Engineer: The binder covers a surface where nonpolar helical side chains lie beside loops and strands bearing several charges. It belongs to an adenylyltransferase SoFic-like C-terminal domain-containing protein from Pseudomonadota.

The target sequence is: MLSAVEETALWTCGKISAIRSLSEHTAQFVRDRLPKTYSRELVDVIFEQPYCRISNVVDKEIAQRQAASRYLKDLVSIDVLQEAQVGKEKLFIHPRLMRLLAHDSNDFKRYA

The starting minibinder, 65 residues long, is: MSFEELAARVRRAIARVRERPSDENVDDFKRAVGELSRAASSDPQRFTVRVLKWEYLEIMLARNQ

Predicted complex (target, then binder):
């Protein structure tokens, strides 16, 4: 019988593995659908948390604000991200990542 | 300050946002989680940061309803 510490470690490892799988699937999808928008760095930034701001893209030196906004809206257009106003901020929510964090399942819906 | 101590600070900041999502409390959370994120050096630590940012998002989304 695994201890509570061992169960938490296994759960965390499973989640990290699932996030990596989702990141690779997402990278392939974005590269295929939006080759001019795609960069590894852009995919990495949207996986740092289950939401993204334009400033997150700018602060990572991926693009200046106007292009960063365009890149995030491109990701919305292919259903990778979902634009939402949350309080005073416009956020780009990452629904598949949010679902992995919210539930025990390590399955994610693949892109069409 | 250790990653664990920084994470505890973020958890306290989240509790304050949950009680009262004032601009001050939201800004305190953003500063605390930024510091924690910069301190993360392993995949488990980066995962912890993702979970804490997810908890914040859930609070703010619920209050938009």
């Amino acid at each position: 019988m695994l201890s509570a510490v061992e169960e938490t470690a296994l759960w965390t490892c499973g989640k990290i593995s699932a996030i990596r799988s989702l990141s690779e699937h997402t990278a392939q999808f974005v590269r295929d659908r939006l080759p001019k928008t795609y960069s590894r760095e852009l995919v990495d930034v949207i996986f740092e948390q289950p939401y993204c701001r334009i400033s997150n893209v700018v602060d990572k030196e991926i693009a200046q604000r106007q292009a960063a906004s365009r890149y995030l809206k491109d990701l919305v257009s292919i259903d990778v991200l979902q634009e939402a106003q949350v309080g005073k901020e416009k956020l780009f929510i990452h629904p598949r990542l949010m679902r992995l964090l919210a539930h025990d399942s390590n399955d994610f819906k693949r892109y069409a | 300050m250790s990653f664990e101590e920084l994470a505890a600070r973020v958890r306290r900041a989240i509790a304050r946002v949950r009680e009262r999502p004032s601009d001050e409390n939201v800004d305190d959370f953003k500063r605390a989680v930024g510091e924690l994120s910069r301190a993360a050096s392993s995949d488990p630590q980066r995962f912890t940061v993702r979970v804490l940012k997810w908890e914040y998002l859930e609070i703010m989304l619920a209050r938009n309803q």

How do they meet?

Analyst: Every structure and outcome here is computed, with no measurement of binding behind it. The binder's third helix makes most of the contacts, reaching target residues that include Ile16, Ile19, Pro50, Tyr51 and Leu101. Its second helix faces target Arg53, Lys88 and Glu89. Each mutant is compared with the parent sequence, meaning the best design so far.

Engineer: Binder Val51, in the third helix, only grazes target Leu101. What does Val51Leu do?

Analyst: Predicted affinity is lower, so valine stays. No reliable pose emerges, and such a marginal contact does little to explain the loss.

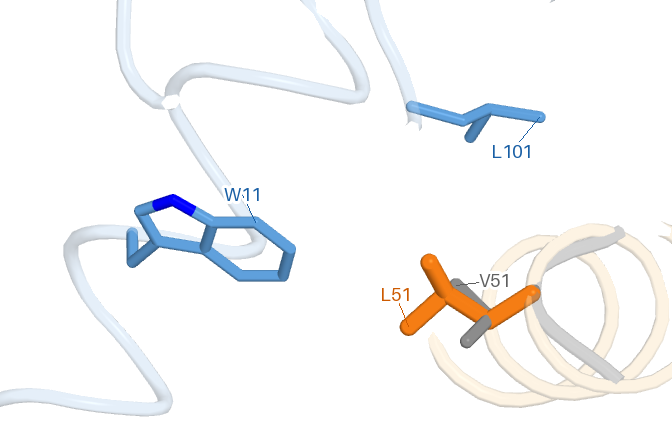
Val51Leu is shown with the old side chain in gray, the new one in orange, and target Trp11 and Leu101 in blue. Dashes in these pictures mark polar contacts in a single prediction; the text follows the consensus of the predictions, so the two can differ.

Engineer: What about Arg50Ile/Asn64Thr? Binder Arg50, in the third helix, rests against target Ile19 and Leu101 and hydrogen-bonds to the backbone of target Phe47. Asn64, in the binder's tail, bonds to the backbone of target Gln85 and Gly87.

Analyst: The pair is far inferior by the score and has no dependable pose. Isoleucine branches close to the backbone and may fit poorly here, but either swap could be responsible.

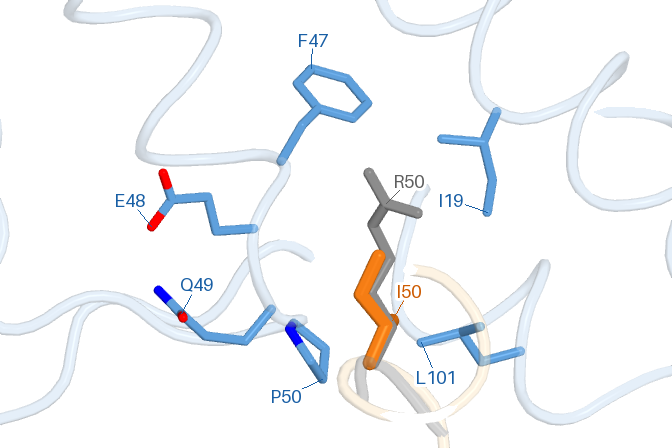
Arg50Ile is overlaid on the parent pose, near target Ile19, Phe47 and Leu101.

Engineer: Lys53, on the binder's third helix, hydrogen-bonds to target Gln49 and lies against both it and Tyr51. How does Lys53Asn fare?

Analyst: It is expected to reduce affinity sharply, and the parent sequence stands. The mutant cannot be placed with confidence. Perhaps the shorter side chain cannot reach that target loop as this version of the binder sits.

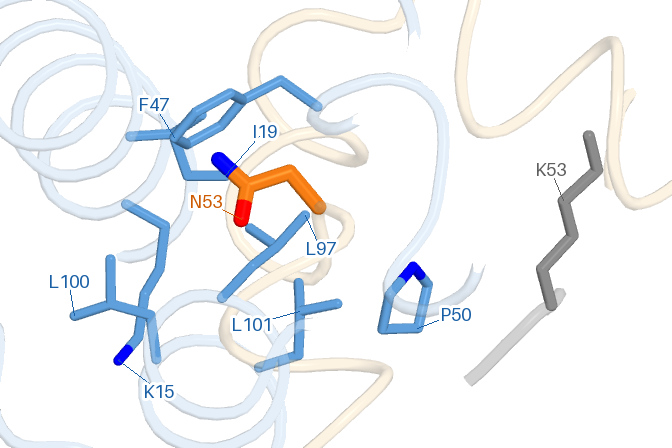
Lys53Asn is laid onto the parent pose, with target Phe47, Pro50 and Leu101 among the residues drawn.

Engineer: In the second helix, binder Lys30 forms a salt bridge with target Glu89 and sits near target Arg53. What happens with Lys30Asn?

Analyst: The modelled interface improves greatly. Asn30 hydrogen-bonds to target Arg53, while binder Asp23 and Tyr56 gain packing against target Lys88 and Tyr51, respectively. Replacing repulsion between positive charges with a hydrogen bond probably outweighs the lost salt bridge. This mutant becomes the parent sequence.

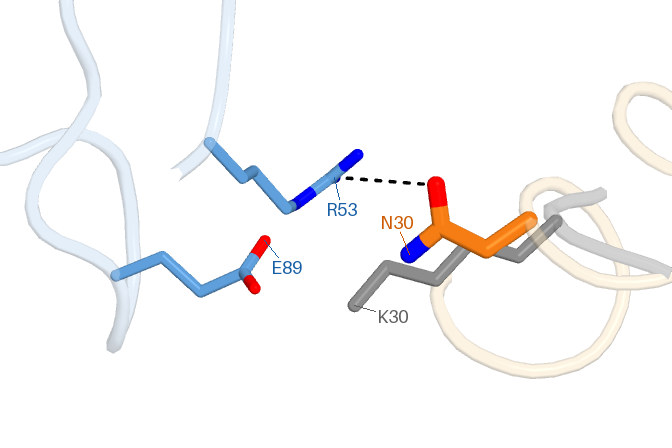
Lys30Asn appears beside target Arg53 and Glu89.

Engineer: Binder Glu58, in the third helix, just brushes target Met98. And Glu58Val?

Analyst: It is predicted to be strongly deleterious and is dropped. There is no trustworthy pose. Valine is a poorer helix former than glutamate, but the contacts do not explain so large an effect.

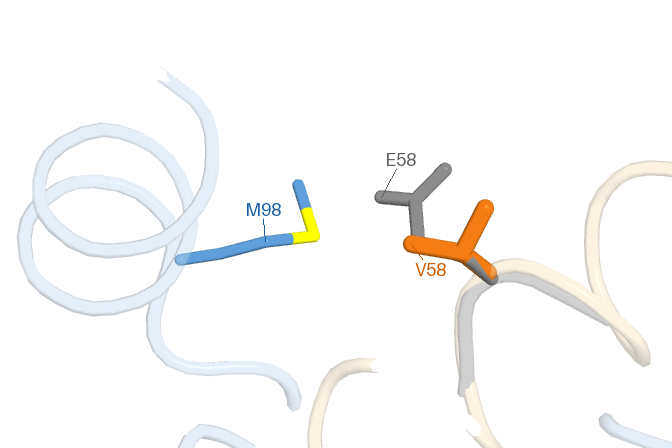
Glu58Val is superimposed on the parent pose beside target Met98.

Engineer: Binder Asn64 now bonds to the target backbone at Gln85 alone. What comes of Asn64Asp?

Analyst: The swap is predicted to be neutral, so asparagine remains. Asp64 bonds to the backbone of target Gly87 instead. Binder Pro44 picks up target Ile16, and binder Leu57 loses target Pro50. The similarly sized side chain seems to trade one set of contacts for a comparable one.

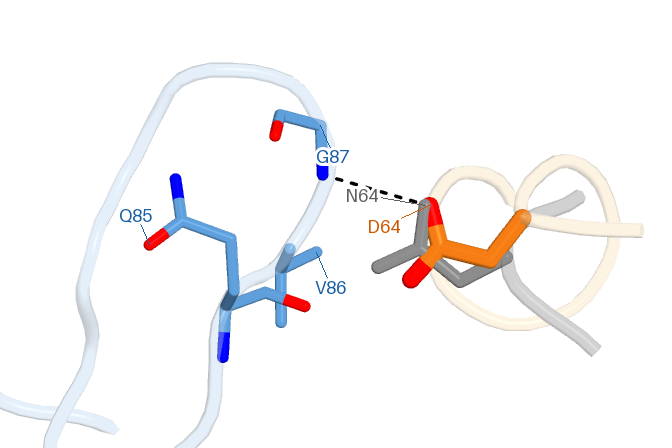
Asn64Asp is drawn with target Gln85, Val86 and Gly87.

Engineer: Binder Arg50 currently touches target Ile19, Glu48 and Leu101 and keeps its bond to the target backbone. What is the effect of Arg50Gly?

Analyst: Predicted affinity is much lower, and arginine stays. The binding pose is uncertain. Glycine offers no side chain for packing and tends to loosen helices, and either could matter.

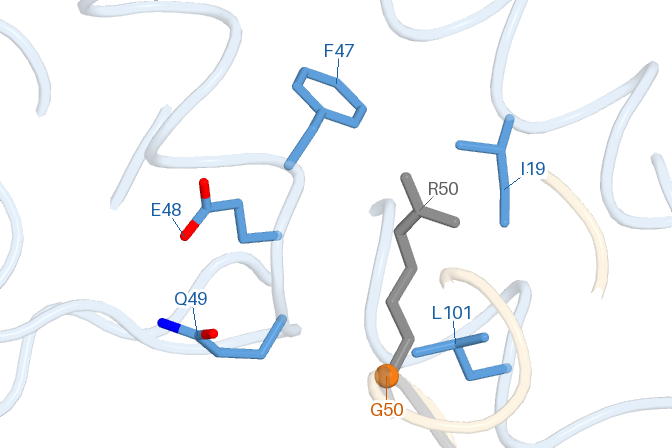
Arg50Gly is shown among target Ile19, Phe47, Glu48, Gln49 and Leu101.

Engineer: How about Asn64Trp, at the tail position that bonds to target Gln85?

Analyst: The modelled interface deteriorates badly, so the swap is left out. Trp64 lies against target Val86 and Gly87, but the backbone hydrogen bond disappears, as does the packing of binder Asp23 against target Lys88. Since aspartate is tolerated, this exposed backbone appears to prefer a small polar partner.

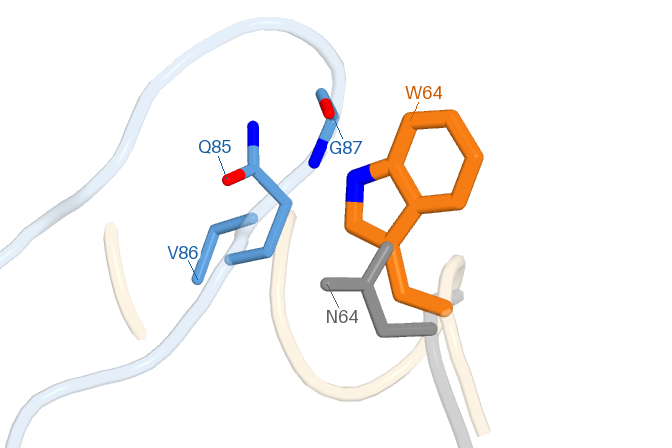
Asn64Trp is pictured with target Gln85, Val86 and Gly87.

Engineer: Arg50Tyr/Val51Lys changes binder neighbors that both reach target Leu101, the valine only faintly. What is predicted?

Analyst: A large drop in affinity, leaving the parent sequence unchanged. No convincing complex forms in the prediction. A rigid ring or a new charge near this nonpolar patch might be at fault, but their effects cannot be separated.

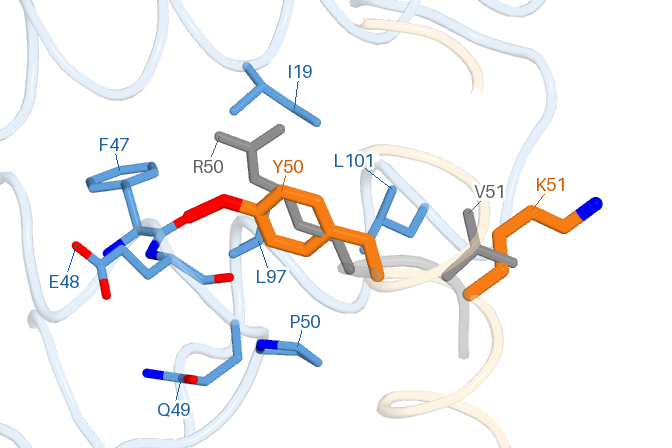
Arg50Tyr/Val51Lys is shown with target residues including Ile19, Phe47, Pro50 and Leu101.

Engineer: Binder Leu57, in the third helix, nestles against target Pro50, Tyr51 and Met98, and binder Glu58 skims that methionine. What about Leu57Ile/Glu58Lys?

Analyst: This mutant is far inferior by the score and is set aside. Its placement is unresolved. Altered branching could disturb the packing, and the charge reversal could also contribute.

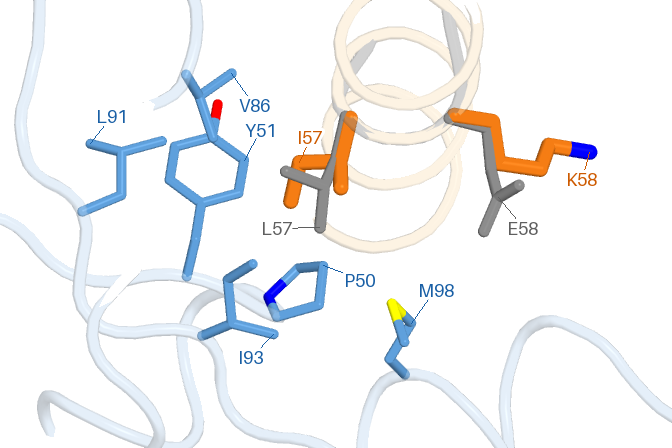
Leu57Ile/Glu58Lys is overlaid on the parent pose near target Pro50, Tyr51, Ile93 and Met98.

Engineer: And Lys53Val/Glu58Met, replacing the binder's contacts with target Gln49 and Tyr51 and its light touch on Met98?

Analyst: Together they are expected to reduce affinity greatly, and neither is kept. With no secure pose to inspect, the loss of lysine's hydrogen bond is only one possible cause.

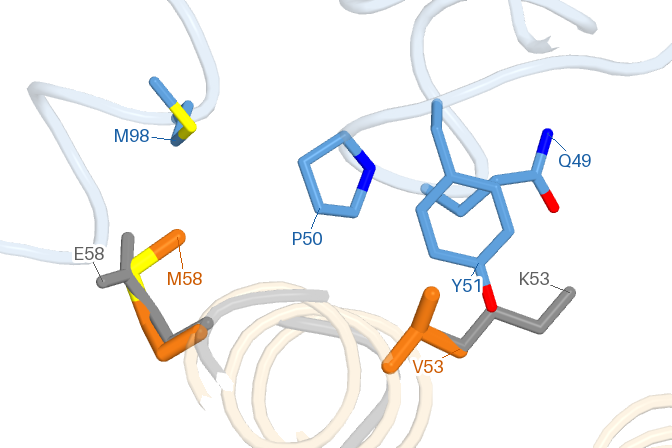
Lys53Val/Glu58Met is laid onto the parent pose with target Gln49, Pro50, Tyr51 and Met98.

Engineer: What does Glu58Leu do alone, at that glancing contact with target Met98?

Analyst: Predicted affinity is far lower, so glutamate stays. The pose is again unreliable. Leucine suits helices, which makes helix preference an unlikely common explanation for this and the valine result. The charge or polarity of glutamate may matter, though the contacts do not show how.

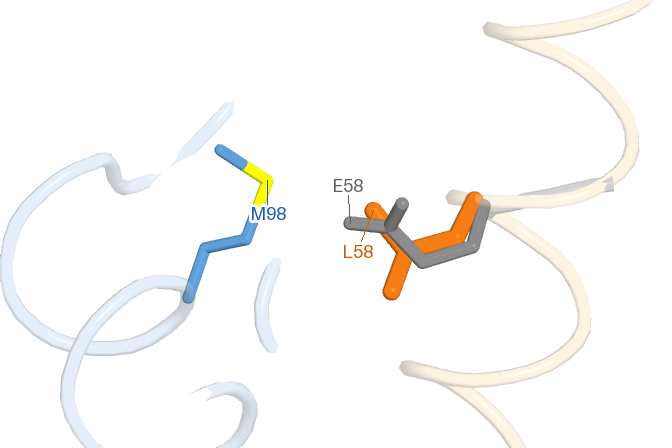
Glu58Leu is superimposed on the parent pose next to target Met98.

Engineer: The binder's own Phe47, in the third helix, lies against target Trp11, Thr12, Lys15, Ile16, Ile19 and Leu101. How does Phe47His compare?

Analyst: It is predicted to be highly deleterious and is not carried forward. No clear binding arrangement emerges. Histidine's polar ring is probably a poor match for this largely nonpolar patch.

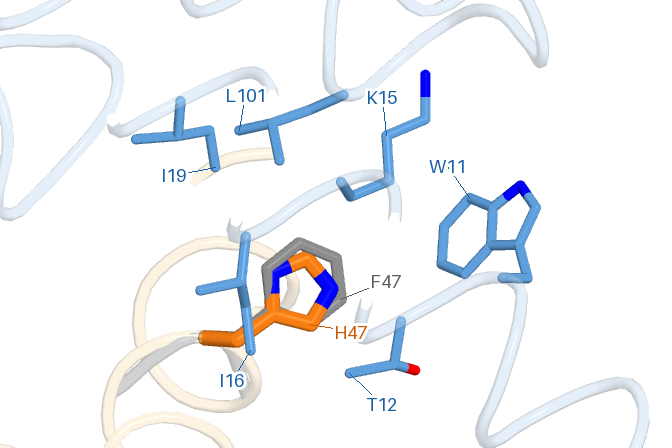
Phe47His is overlaid on the parent pose among target Trp11, Thr12, Lys15, Ile16, Ile19 and Leu101.

Engineer: Further along that helix, binder Trp54 leans on target Leu101 and Ala102. What happens with Trp54Ala?

Analyst: Predicted affinity is much higher, making this the parent sequence. Ala54 meets target Pro50, Met98 and Leu101. Binder Arg50 gains a hydrogen bond to the backbone of target Glu48, while binder Lys53 and Tyr56 reach target Pro50 and Val86, respectively. Some contacts go: binder Asn30 with target Arg53, binder Asp43 with target Ile16, and binder Arg50 with target Ile19. The likely reading is that the bulky tryptophan props the helix away, whereas a methyl group lets it settle against the target.

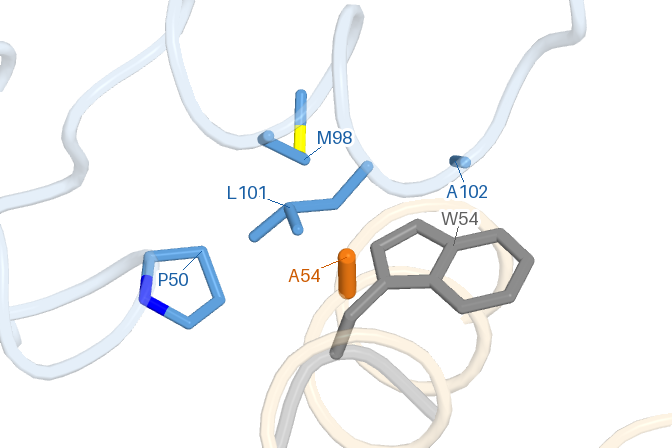
Trp54Ala is drawn with target Pro50, Met98, Leu101 and Ala102.

Engineer: What about Phe47Leu/Lys53Asn? Binder Phe47 still covers the patch around target Trp11 and Ile19, and binder Lys53 bonds to target Gln49 while touching Pro50 and Tyr51.

Analyst: The pair is superior by the score, and both swaps enter the parent sequence. Leu47 contacts target Trp11, Thr12 and Lys15. Asn53 fits against target Gln49, Pro50 and Tyr51, hydrogen-bonding to the tyrosine. Binder Asn30 regains target Arg53, and binder Asp43 touches target Ile16 and forms a salt bridge with Arg20. Binder Arg50 loses its bond to target Glu48, and binder Ala54 and Tyr56 let go of target Pro50 and Val86, respectively.

Neither swap can take the credit alone. Lys53Asn by itself is predicted to be very harmful in the starting design, so its surroundings seem to matter. The smaller residue at binder position 54 may bring asparagine within reach of the loop.

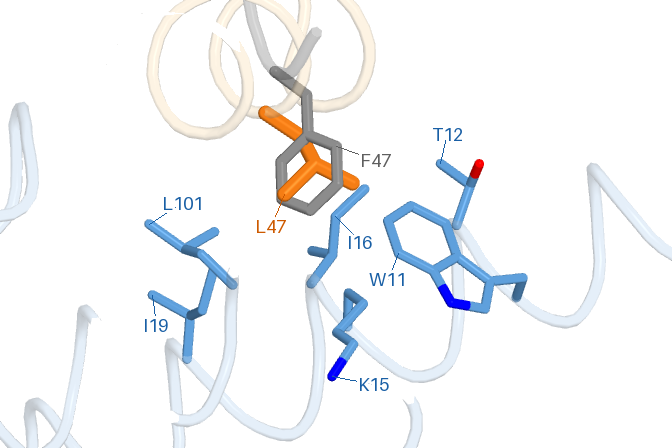
Phe47Leu appears with target Trp11, Thr12, Lys15, Ile16, Ile19 and Leu101.

Engineer: Binder Asp43, early in the third helix, has those contacts with target Ile16 and Arg20, and the binder's terminal Gln65 grazes target Gln85 and Gly87. How does Asp43Trp/Gln65Ser fare?

Analyst: The modelled interface deteriorates, and the pair is dropped. Trp43 still touches target Ile16 but cannot form the salt bridge, and Ser65 has no consistent contact. Elsewhere the binder gains contacts with target Glu48 and Pro50 and loses some with Ile16, Ile19 and Tyr51. The missing charge pair is a plausible cause, though it is not isolated.

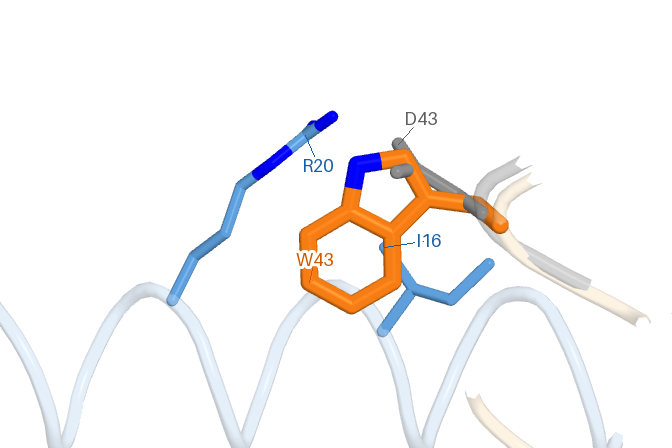
Asp43Trp is shown beside target Ile16 and Arg20.

Engineer: Binder Ala54 now sits against target Met98 and Leu101. What does Ala54Ser change?

Analyst: Predicted affinity is about the same, and alanine is retained. Serine touches the same residues, suggesting that small size matters more here than a strictly nonpolar side chain.

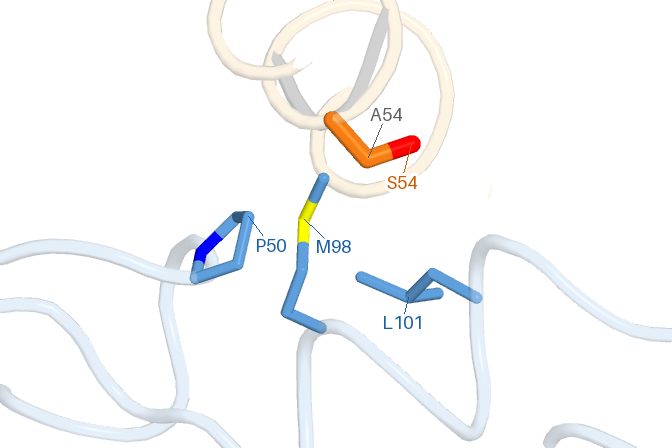
Ala54Ser is pictured with target Pro50, Met98 and Leu101.

Engineer: And Arg50Leu? In this parent sequence, the arginine contacts target Ile19 and Leu101 and bonds to the backbone of target Phe47.

Analyst: It is predicted to be neutral, so arginine stays. Leu50 lacks the hydrogen bond but lies against target Glu48, Gln49 and Leu101. Packing by a helix-friendly aliphatic side chain apparently suffices. The isoleucine, glycine and tyrosine mutants come from different parent sequences, which limits the comparison.

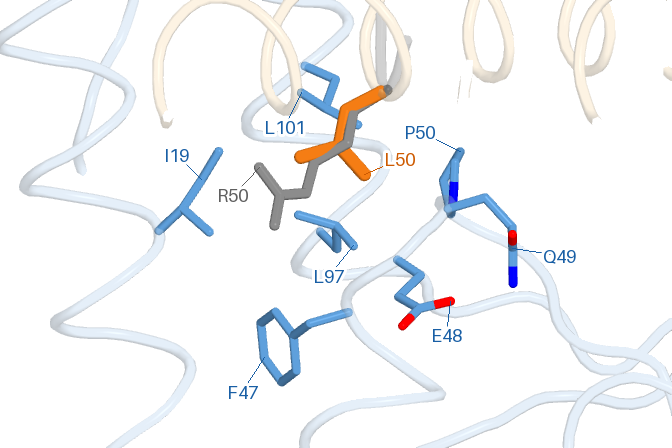
Arg50Leu is drawn with target residues including Ile19, Phe47, Glu48, Gln49 and Leu101.

Engineer: Binder Leu57 now contacts target Tyr51, Val86, Ile93 and Met98, and binder Glu58 rests on that methionine. What comes of Leu57Asp/Glu58Leu?

Analyst: The pair is expected to reduce affinity severely and is not adopted. It yields no credible pose. Burying aspartate among nonpolar residues is probably costly, but Glu58Leu alone is strongly unfavorable in an earlier parent sequence and could account for the result.

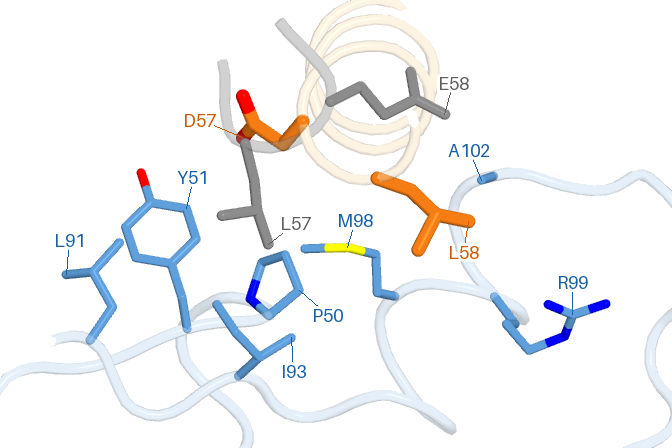
Leu57Asp/Glu58Leu is shown with target residues including Pro50, Tyr51, Ile93 and Met98.

Engineer: Which design ranks highest overall?

Analyst: The one carrying Lys30Asn/Phe47Leu/Lys53Asn/Trp54Ala. It is far superior to the start by the score, and its interface is predicted with confidence.

Its sequence is: MSFEELAARVRRAIARVRERPSDENVDDFNRAVGELSRAASSDPQRLTVRVLNAEYLEIMLARNQ

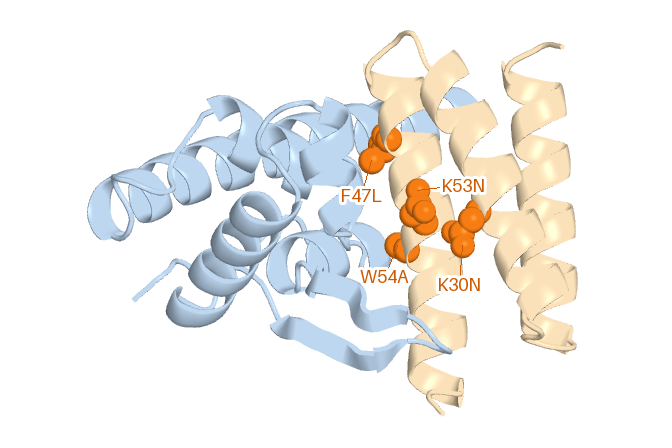
The whole complex shows the target in pale blue and the binder in pale orange, with the Lys30Asn/Phe47Leu/Lys53Asn/Trp54Ala side chains as orange spheres.

Engineer: What does this target want from a binder?

Analyst: The predictions favor a closely fitting third helix with a small residue, alanine or serine, at binder position 54 opposite target Met98 and Leu101. They also favor a neutral hydrogen-bonding side chain at binder position 30, facing target Arg53. Those preferences rest on single swaps.

Nonpolar binder residues carry much of the remaining interface: Leu47 by target Trp11, and Leu57, Met60 and Leu61 over the patch containing target Val86 and Ile93. Binder Asn53 and Tyr56 engage target Tyr51, although that asparagine is favored only alongside the other retained swaps. Binder position 50 accepts arginine or leucine in the best design. The predictions also support keeping binder Glu58, asparagine or aspartate at 64 and, less certainly, Asp43 opposite target Arg20.

On the binder, they disfavor tryptophan at 54 or 64, lysine at 30, histidine at 47, glycine at 50, leucine at 51, and nonpolar replacements at 58.